# Nanobody mutations at the interface with a Shewanella glutaredoxin domain

The target is a glutaredoxin domain-containing protein from an unclassified Shewanella.

Target sequence: MKQGLLLLLIGFCLYKAWQDFGPKPSLPPLYNEPYIAVYGRDSCGHTQRLLQGLKQQGIEPHYLNVDDMNIADSLRARMEKQNIETQRYNLPVVDVNASLTIRPTLASVQDSFLNQ

Starting nanobody, numbered sequentially along the chain: QVQLVESGGGLVQAGGSLRLSCAASGFTGEILYGAWYRQAPGKEREWVAAINTRTGKTRYADSVKGRFTISRDNAKNTVYLQMNSLKPEDTAVYYCNVYILISGTNLRSYWGQGTQVTVSA

This is the structural model for those sequences.
Amino acid sequence: MKQGLLLLLIGFCLYKAWQDFGPKPSLPPLYNEPYIAVYGRDSCGHTQRLLQGLKQQGIEPHYLNVDDMNIADSLRARMEKQNIETQRYNLPVVDVNASLTIRPTLASVQDSFLNQ
Amino acid sequence: QVQLVESGGGLVQAGGSLRLSCAASGFTGEILYGAWYRQAPGKEREWVAAINTRTGKTRYADSVKGRFTISRDNAKNTVYLQMNSLKPEDTAVYYCNVYILISGTNLRSYWGQGTQVTVSA
């Protein structure tokens, strides 16, 4: 009983560690072409500053407004696949060619897009 | 006053080849990224290929992999698309898209006016 239960607990802990720290599944891209998608909302200053900075540079992102429940649910599902906390997170969340980042700088978004 | 001039389009029989060029001028910076898109009649514009002009790393749409090659000549500020084994479904207007770093941190995206490629059966 005790040895069998201990082995089960050890096995479960190893499974949880692999699940938490092991390789994450890749996300399917949102689009078939190279892209920048900005998840945010109209009332978020960080979101609007990033969008404006990209547009001033001639970069046209896909804006995904999370006040739409379908968009918010889709983002949460994608973040969960990447083991990113979904109960509380800052906006914008930016997806560059299936790579999610939380509140990135304009420069880092540009760099990620150009180097893909 | 950045200008993009696409060239190399035309009429070709299926199985043939064309080389498109996209020459950029009117700036003192550098091209960081180049891409080709195409738009067939009655269809939406679709991405074809992209290149990181600093590293030479390339990406292709599945429909053109193995047939098309994107390349660049940084000294000439030119991006190329070599199109081999052309098919009638490759018929489209081809557009060059480049990202140019003008004066340090001023990154701008530019589009050419397009060049027609027609592939006859």

All structures here are computer predictions, and every outcome comes from scoring the modelled interface rather than from measurement.

## CDR2 and the target's C-terminus

The K57→R mutant scores level with the parent sequence, here the starting nanobody, and is not kept. Binder K57 has no stable target contact, and arginine only grazes target N115 and Q116. Elsewhere, binder R108 stops packing against target Q57.

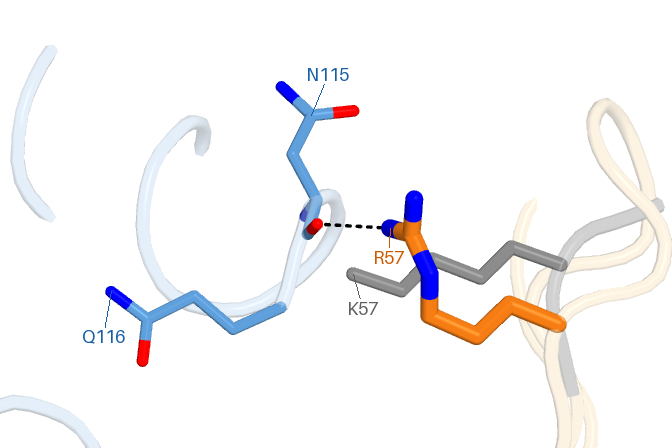
K57→R near target N115 and Q116, with the old side chain in gray, the new one in orange and target residues in blue. Only one of the repeated predictions is pictured each time, with dashes for its possible hydrogen bonds; the description keeps to bonds found in a majority of the models.

R59→H also scores about the same, leaving the parent sequence unchanged. The arginine brushes target P34, N97 and Q116, whereas histidine packs against P34, as binder A50 now does too. This added packing brings no evident benefit.

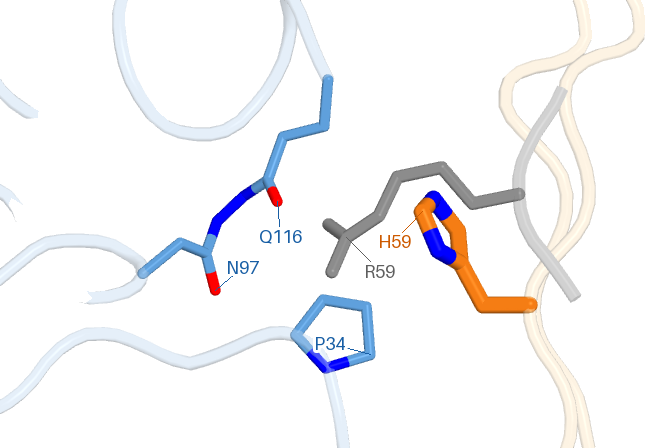
R59→H with target P34, N97 and Q116.

## CDR3 and the target's Q56–I59 segment

With S109→Q, the mutant scores below the parent sequence. Binder S109 lies against target G58 and forms a backbone-to-backbone hydrogen bond with target Q57. The mutant has no reliably predicted pose, so its contacts cannot be compared, but a longer side chain may fit poorly this near the target's main chain.

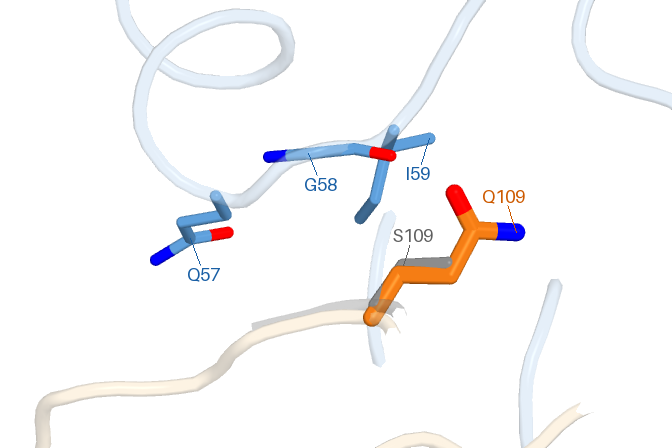
S109→Q beside target Q57, G58 and I59.

R108→H scores above the parent sequence and is carried forward. Histidine packs against target Q57, as arginine did, but gives up the hydrogen bond to the backbone of target Q56. That bond appears dispensable, although the contacts do not explain the gain.

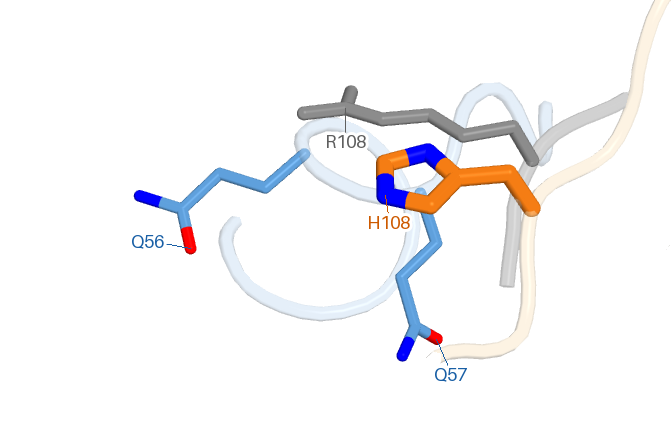
R108→H with target Q56 and Q57.

## CDR1, CDR2 and CDR3 around target F113–N115

The double mutant L32→R and L107→R scores below the parent sequence. In CDR1, R32 still packs against target L114. In CDR3, R107 stays against target Q110 and gains a salt bridge with target D111, but loses leucine's packing on L114 and its backbone hydrogen bond to target Q57. Charged groups may suit the surroundings of L114 poorly, though neither mutation is tested alone.

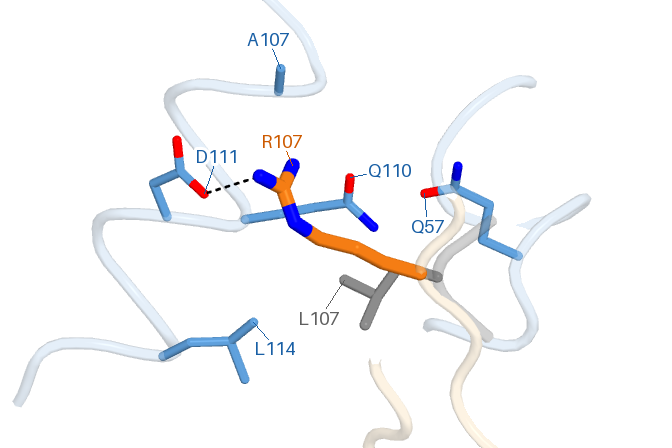
L107→R with target Q57, Q110, D111 and L114.

Y33→K scores far below the parent sequence. The CDR1 tyrosine packs against target F113 and L114. Lysine keeps the L114 contact but replaces packing on F113 with a hydrogen bond to its backbone. A flexible, charged chain is probably a poor substitute for a ring on this hydrophobic surface.

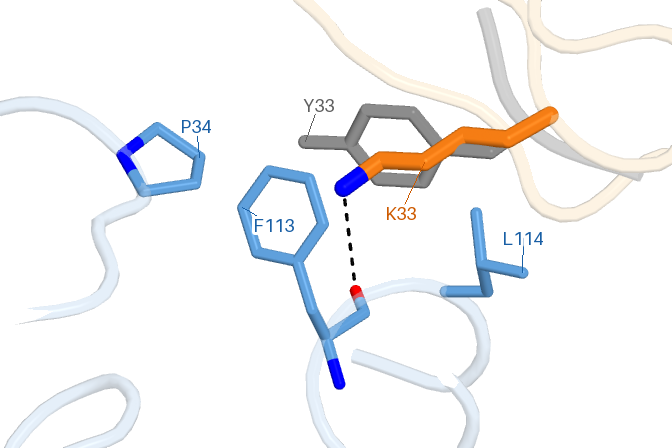
Y33→K with target P34, F113 and L114.

In CDR2, R54→L puts the mutant far below the parent sequence. Arginine hydrogen-bonds to target N115, while leucine makes no lasting target contact. The shorter, nonpolar side chain cannot form that bond, which may account for the drop.

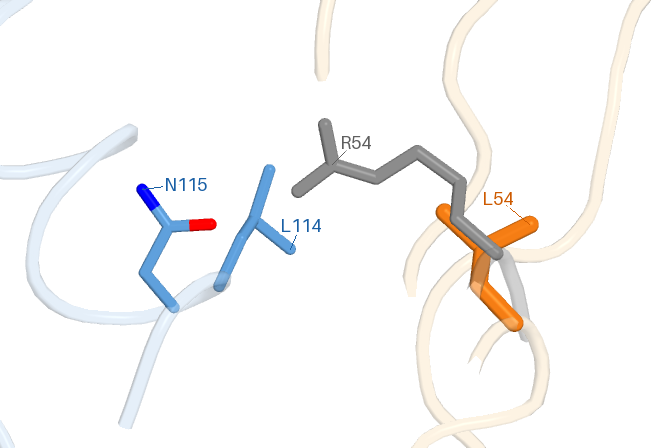
R54→L near target L114 and N115.

## CDR3 at target G58

The S109→N mutant scores below the parent sequence. Asparagine preserves serine's backbone pairing with target Q57, its hydrogen bond to the G58 backbone and its packing on G58. Binder N52 and R59 gain hydrogen bonds to target N115 and the Q116 backbone, respectively, while binder H108 loses its packing on Q57. Even a modestly larger side chain may disturb the neighbouring part of the loop.

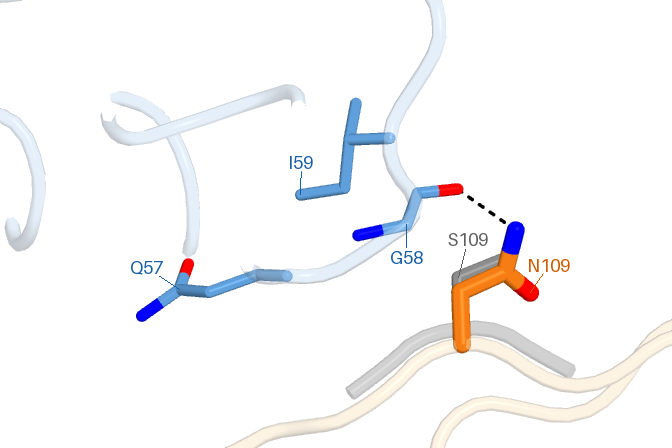
S109→N beside target Q57, G58 and I59.

## The hydrophobic surface and its polar edge

Together, Y33→F and L107→V score above the parent sequence, and both are retained. F33 keeps the packing on target F113 and L114 and adds target P34. V107 still packs against target Q110 and L114 but loses the backbone hydrogen bond to Q57. Binder R54 and R59 gain hydrogen bonds to the backbones of target L114 and N32, respectively. A ring without the hydroxyl may sit better among nonpolar residues, but the gain cannot be assigned to either mutation.

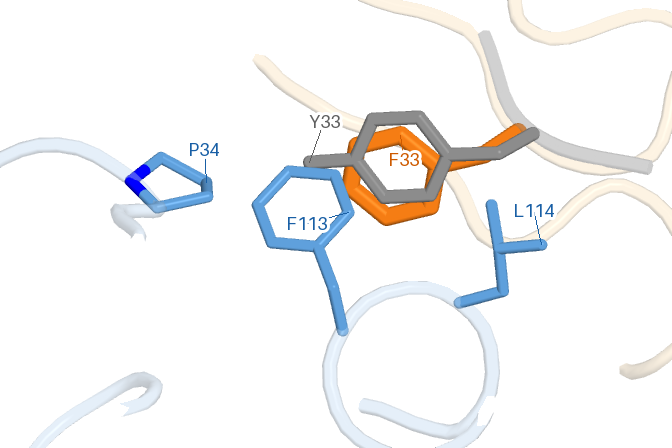
Y33→F with target P34, F113 and L114.

Y99→S, in CDR3, scores below the parent sequence. Tyrosine covers target I59, F113 and L114, whereas serine only skims L114, and binder S109 loses its hydrogen bond to G58. Binder R45 gains a salt bridge with target E60, and binder H108 bonds to the backbones of target Q56 and Q57. These polar additions apparently do not offset the lost hydrophobic packing.

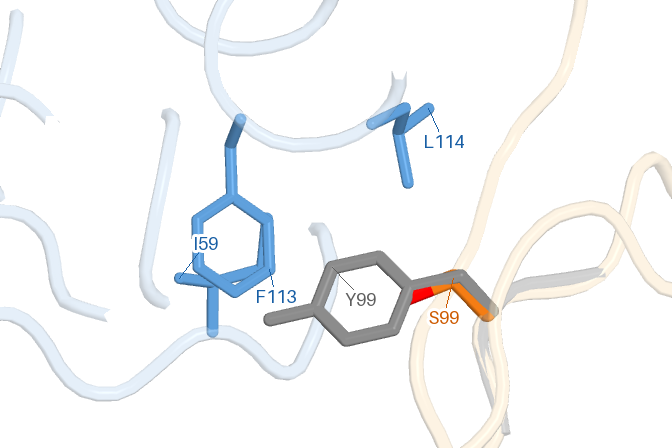
Y99→S with target I59, F113 and L114.

The R54→Y mutant falls far below the parent sequence. Arginine now hydrogen-bonds to both target N115 and the L114 backbone, and tyrosine holds no consistent contact. Together with the leucine result, this suggests that arginine's reach and hydrogen-bond donors matter in this parent sequence.

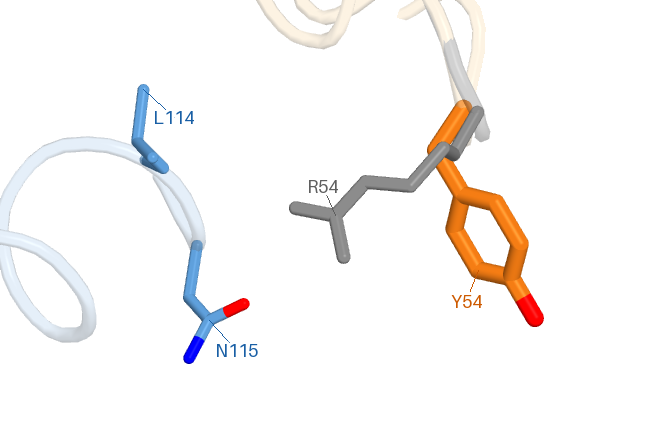
R54→Y near target L114 and N115.

## CDR3 along the target backbone

S109→I scores far below the parent sequence, and no dependable pose is predicted. Serine's close contacts with target Q57 and G58 may leave too little room for a branched side chain. Crowding would also fit the glutamine and asparagine results.

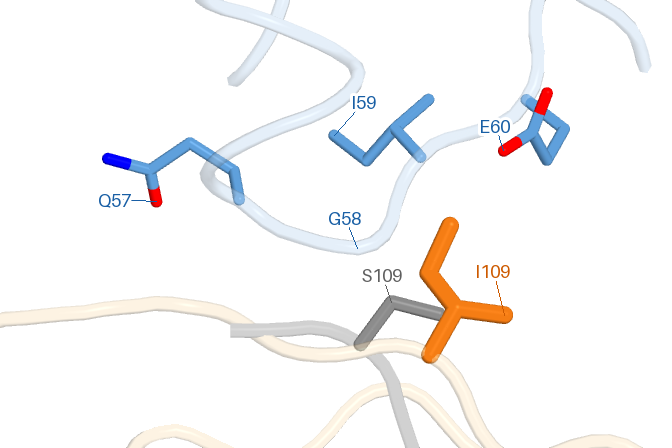
S109→I with target Q57, G58, I59 and E60.

## CDR contacts from target P34 to the C-terminus

For N52→L in CDR2, the score is below that of the parent sequence. Leucine trades asparagine's hydrogen bond to the target L114 backbone for packing on L114 and Q116. Binder R54 also loses its bonds to L114 and N115, and binder R59 its bond to target N32. The new packing seems too limited to make up for these losses.

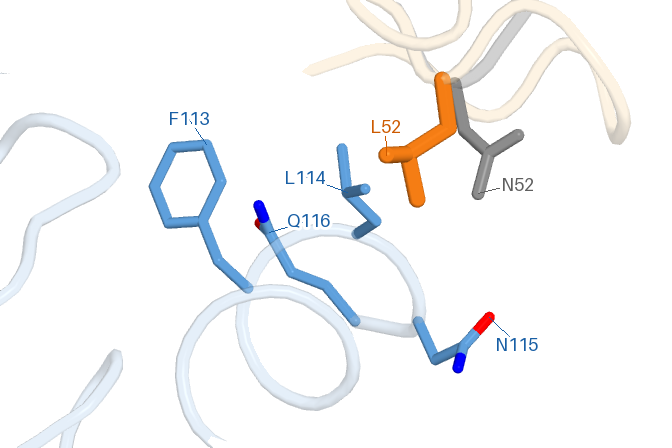
N52→L with target F113, L114, N115 and Q116.

Combining F33→N with V107→L gives a mutant that scores far below the parent sequence, with an uncertain pose. In the parent sequence, F33 packs against target P34, F113 and L114, and V107 against Q110 and L114. Earlier designs accommodate L107, so loss of the ring is the likelier cause, although this mutant does not isolate it.

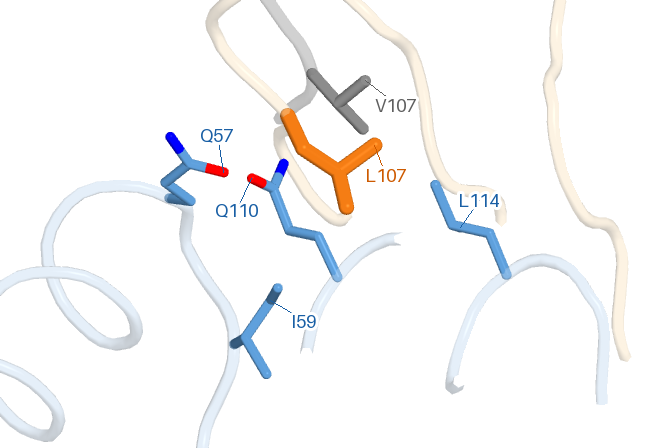
V107→L with target Q57, I59, Q110 and L114.

R59→S paired with S109→K likewise scores far below the parent sequence and cannot be placed confidently on the target. The mutations remove an arginine that bonds to the target N32 backbone and packs on P34, and put a long, charged chain at the position beside target G58. The drop matches the other substitutions of S109, but the mutation of R59 may contribute.

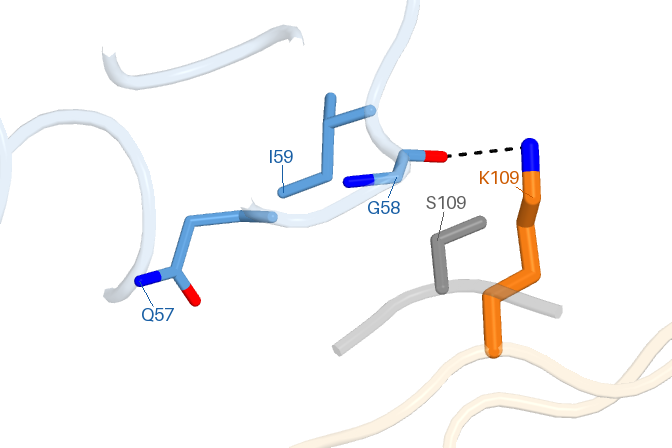
S109→K beside target Q57, G58 and I59.

On its own, F33→I scores far below the parent sequence, again without a reliable pose. Isoleucine is nonpolar but lacks the flat ring that spans target P34, F113 and L114. Position 33 therefore appears to need aromatic shape as well as hydrophobicity.

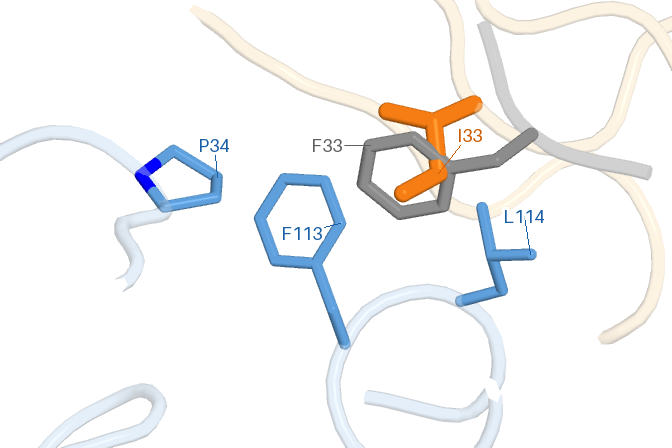
F33→I with target P34, F113 and L114.

N52→W scores far above the parent sequence and is adopted. In place of asparagine's bond to the L114 backbone, tryptophan packs against target P34, L114 and Q116 and hydrogen-bonds to the F113 backbone. Binder A50 gains packing on P34, binder K57 packs on Q116, and binder V107 forms a backbone hydrogen bond to target Q57.

Binder R54 loses its bonds to L114 and N115, as it does with N52→L, so those bonds are not essential in every design. Unlike leucine, tryptophan offers both a broad ring and a hydrogen-bond donor, which plausibly explains their different outcomes.

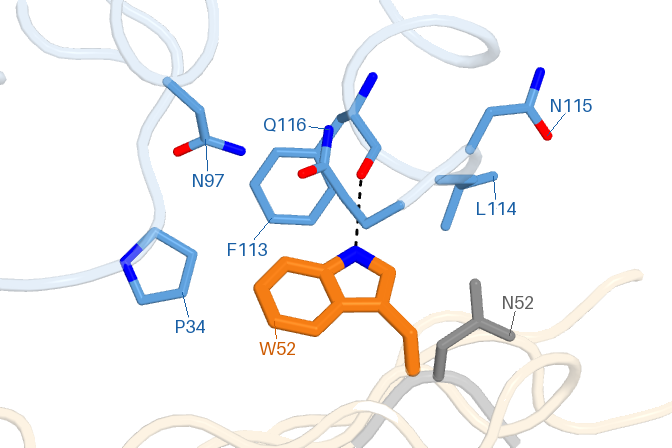
N52→W with target P34, N97, F113, L114, N115 and Q116.

## The resulting interface

The best design carries Y33→F, N52→W, L107→V and R108→H. It scores far above the starting nanobody, and its interface is predicted with confidence.

Final sequence: QVQLVESGGGLVQAGGSLRLSCAASGFTGEILFGAWYRQAPGKEREWVAAIWTRTGKTRYADSVKGRFTISRDNAKNTVYLQMNSLKPEDTAVYYCNVYILISGTNVHSYWGQGTQVTVSA

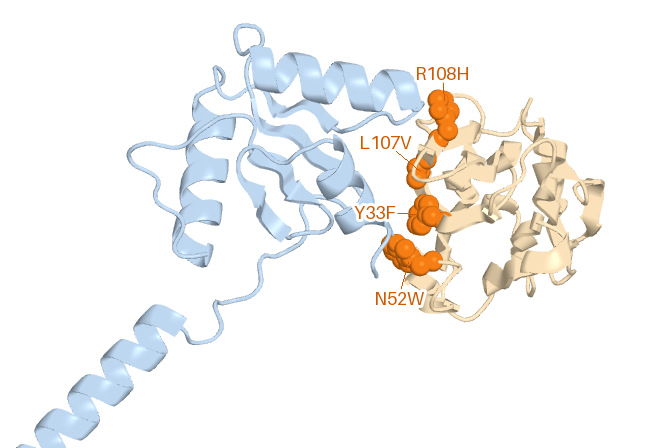
The final complex, with the target in pale blue, the binder in pale orange and side chains that differ from the start as orange spheres.

## What the target wants from a binder

The predictions favor aromatic side chains over the hydrophobic surface formed by target P34, I59, F113 and L114. Binder F33 covers P34 and F113, Y99 covers I59, F113 and L114, and W52 bridges P34 and the C-terminus while bonding to the F113 backbone. Around them, nonpolar binder L32 and V107 pack on L114, and framework W47 lies against target N32, E33 and P34.

Along target Q57 and G58, the predictions favor close backbone pairing with CDR3, with a small serine at binder position 109 and histidine rather than arginine at 108. Arginine is the preferred residue of those tried at binder position 54, although its value alongside W52 is untested. The conservative swaps at binder positions 57 and 59 make little difference.

The changes to avoid are removing the rings at binder positions 33 and 99, enlarging position 109, placing leucine at 52, and introducing arginines at 32 and 107 together. In these models, an added salt bridge or hydrogen bond does not compensate for lost packing on the hydrophobic surface.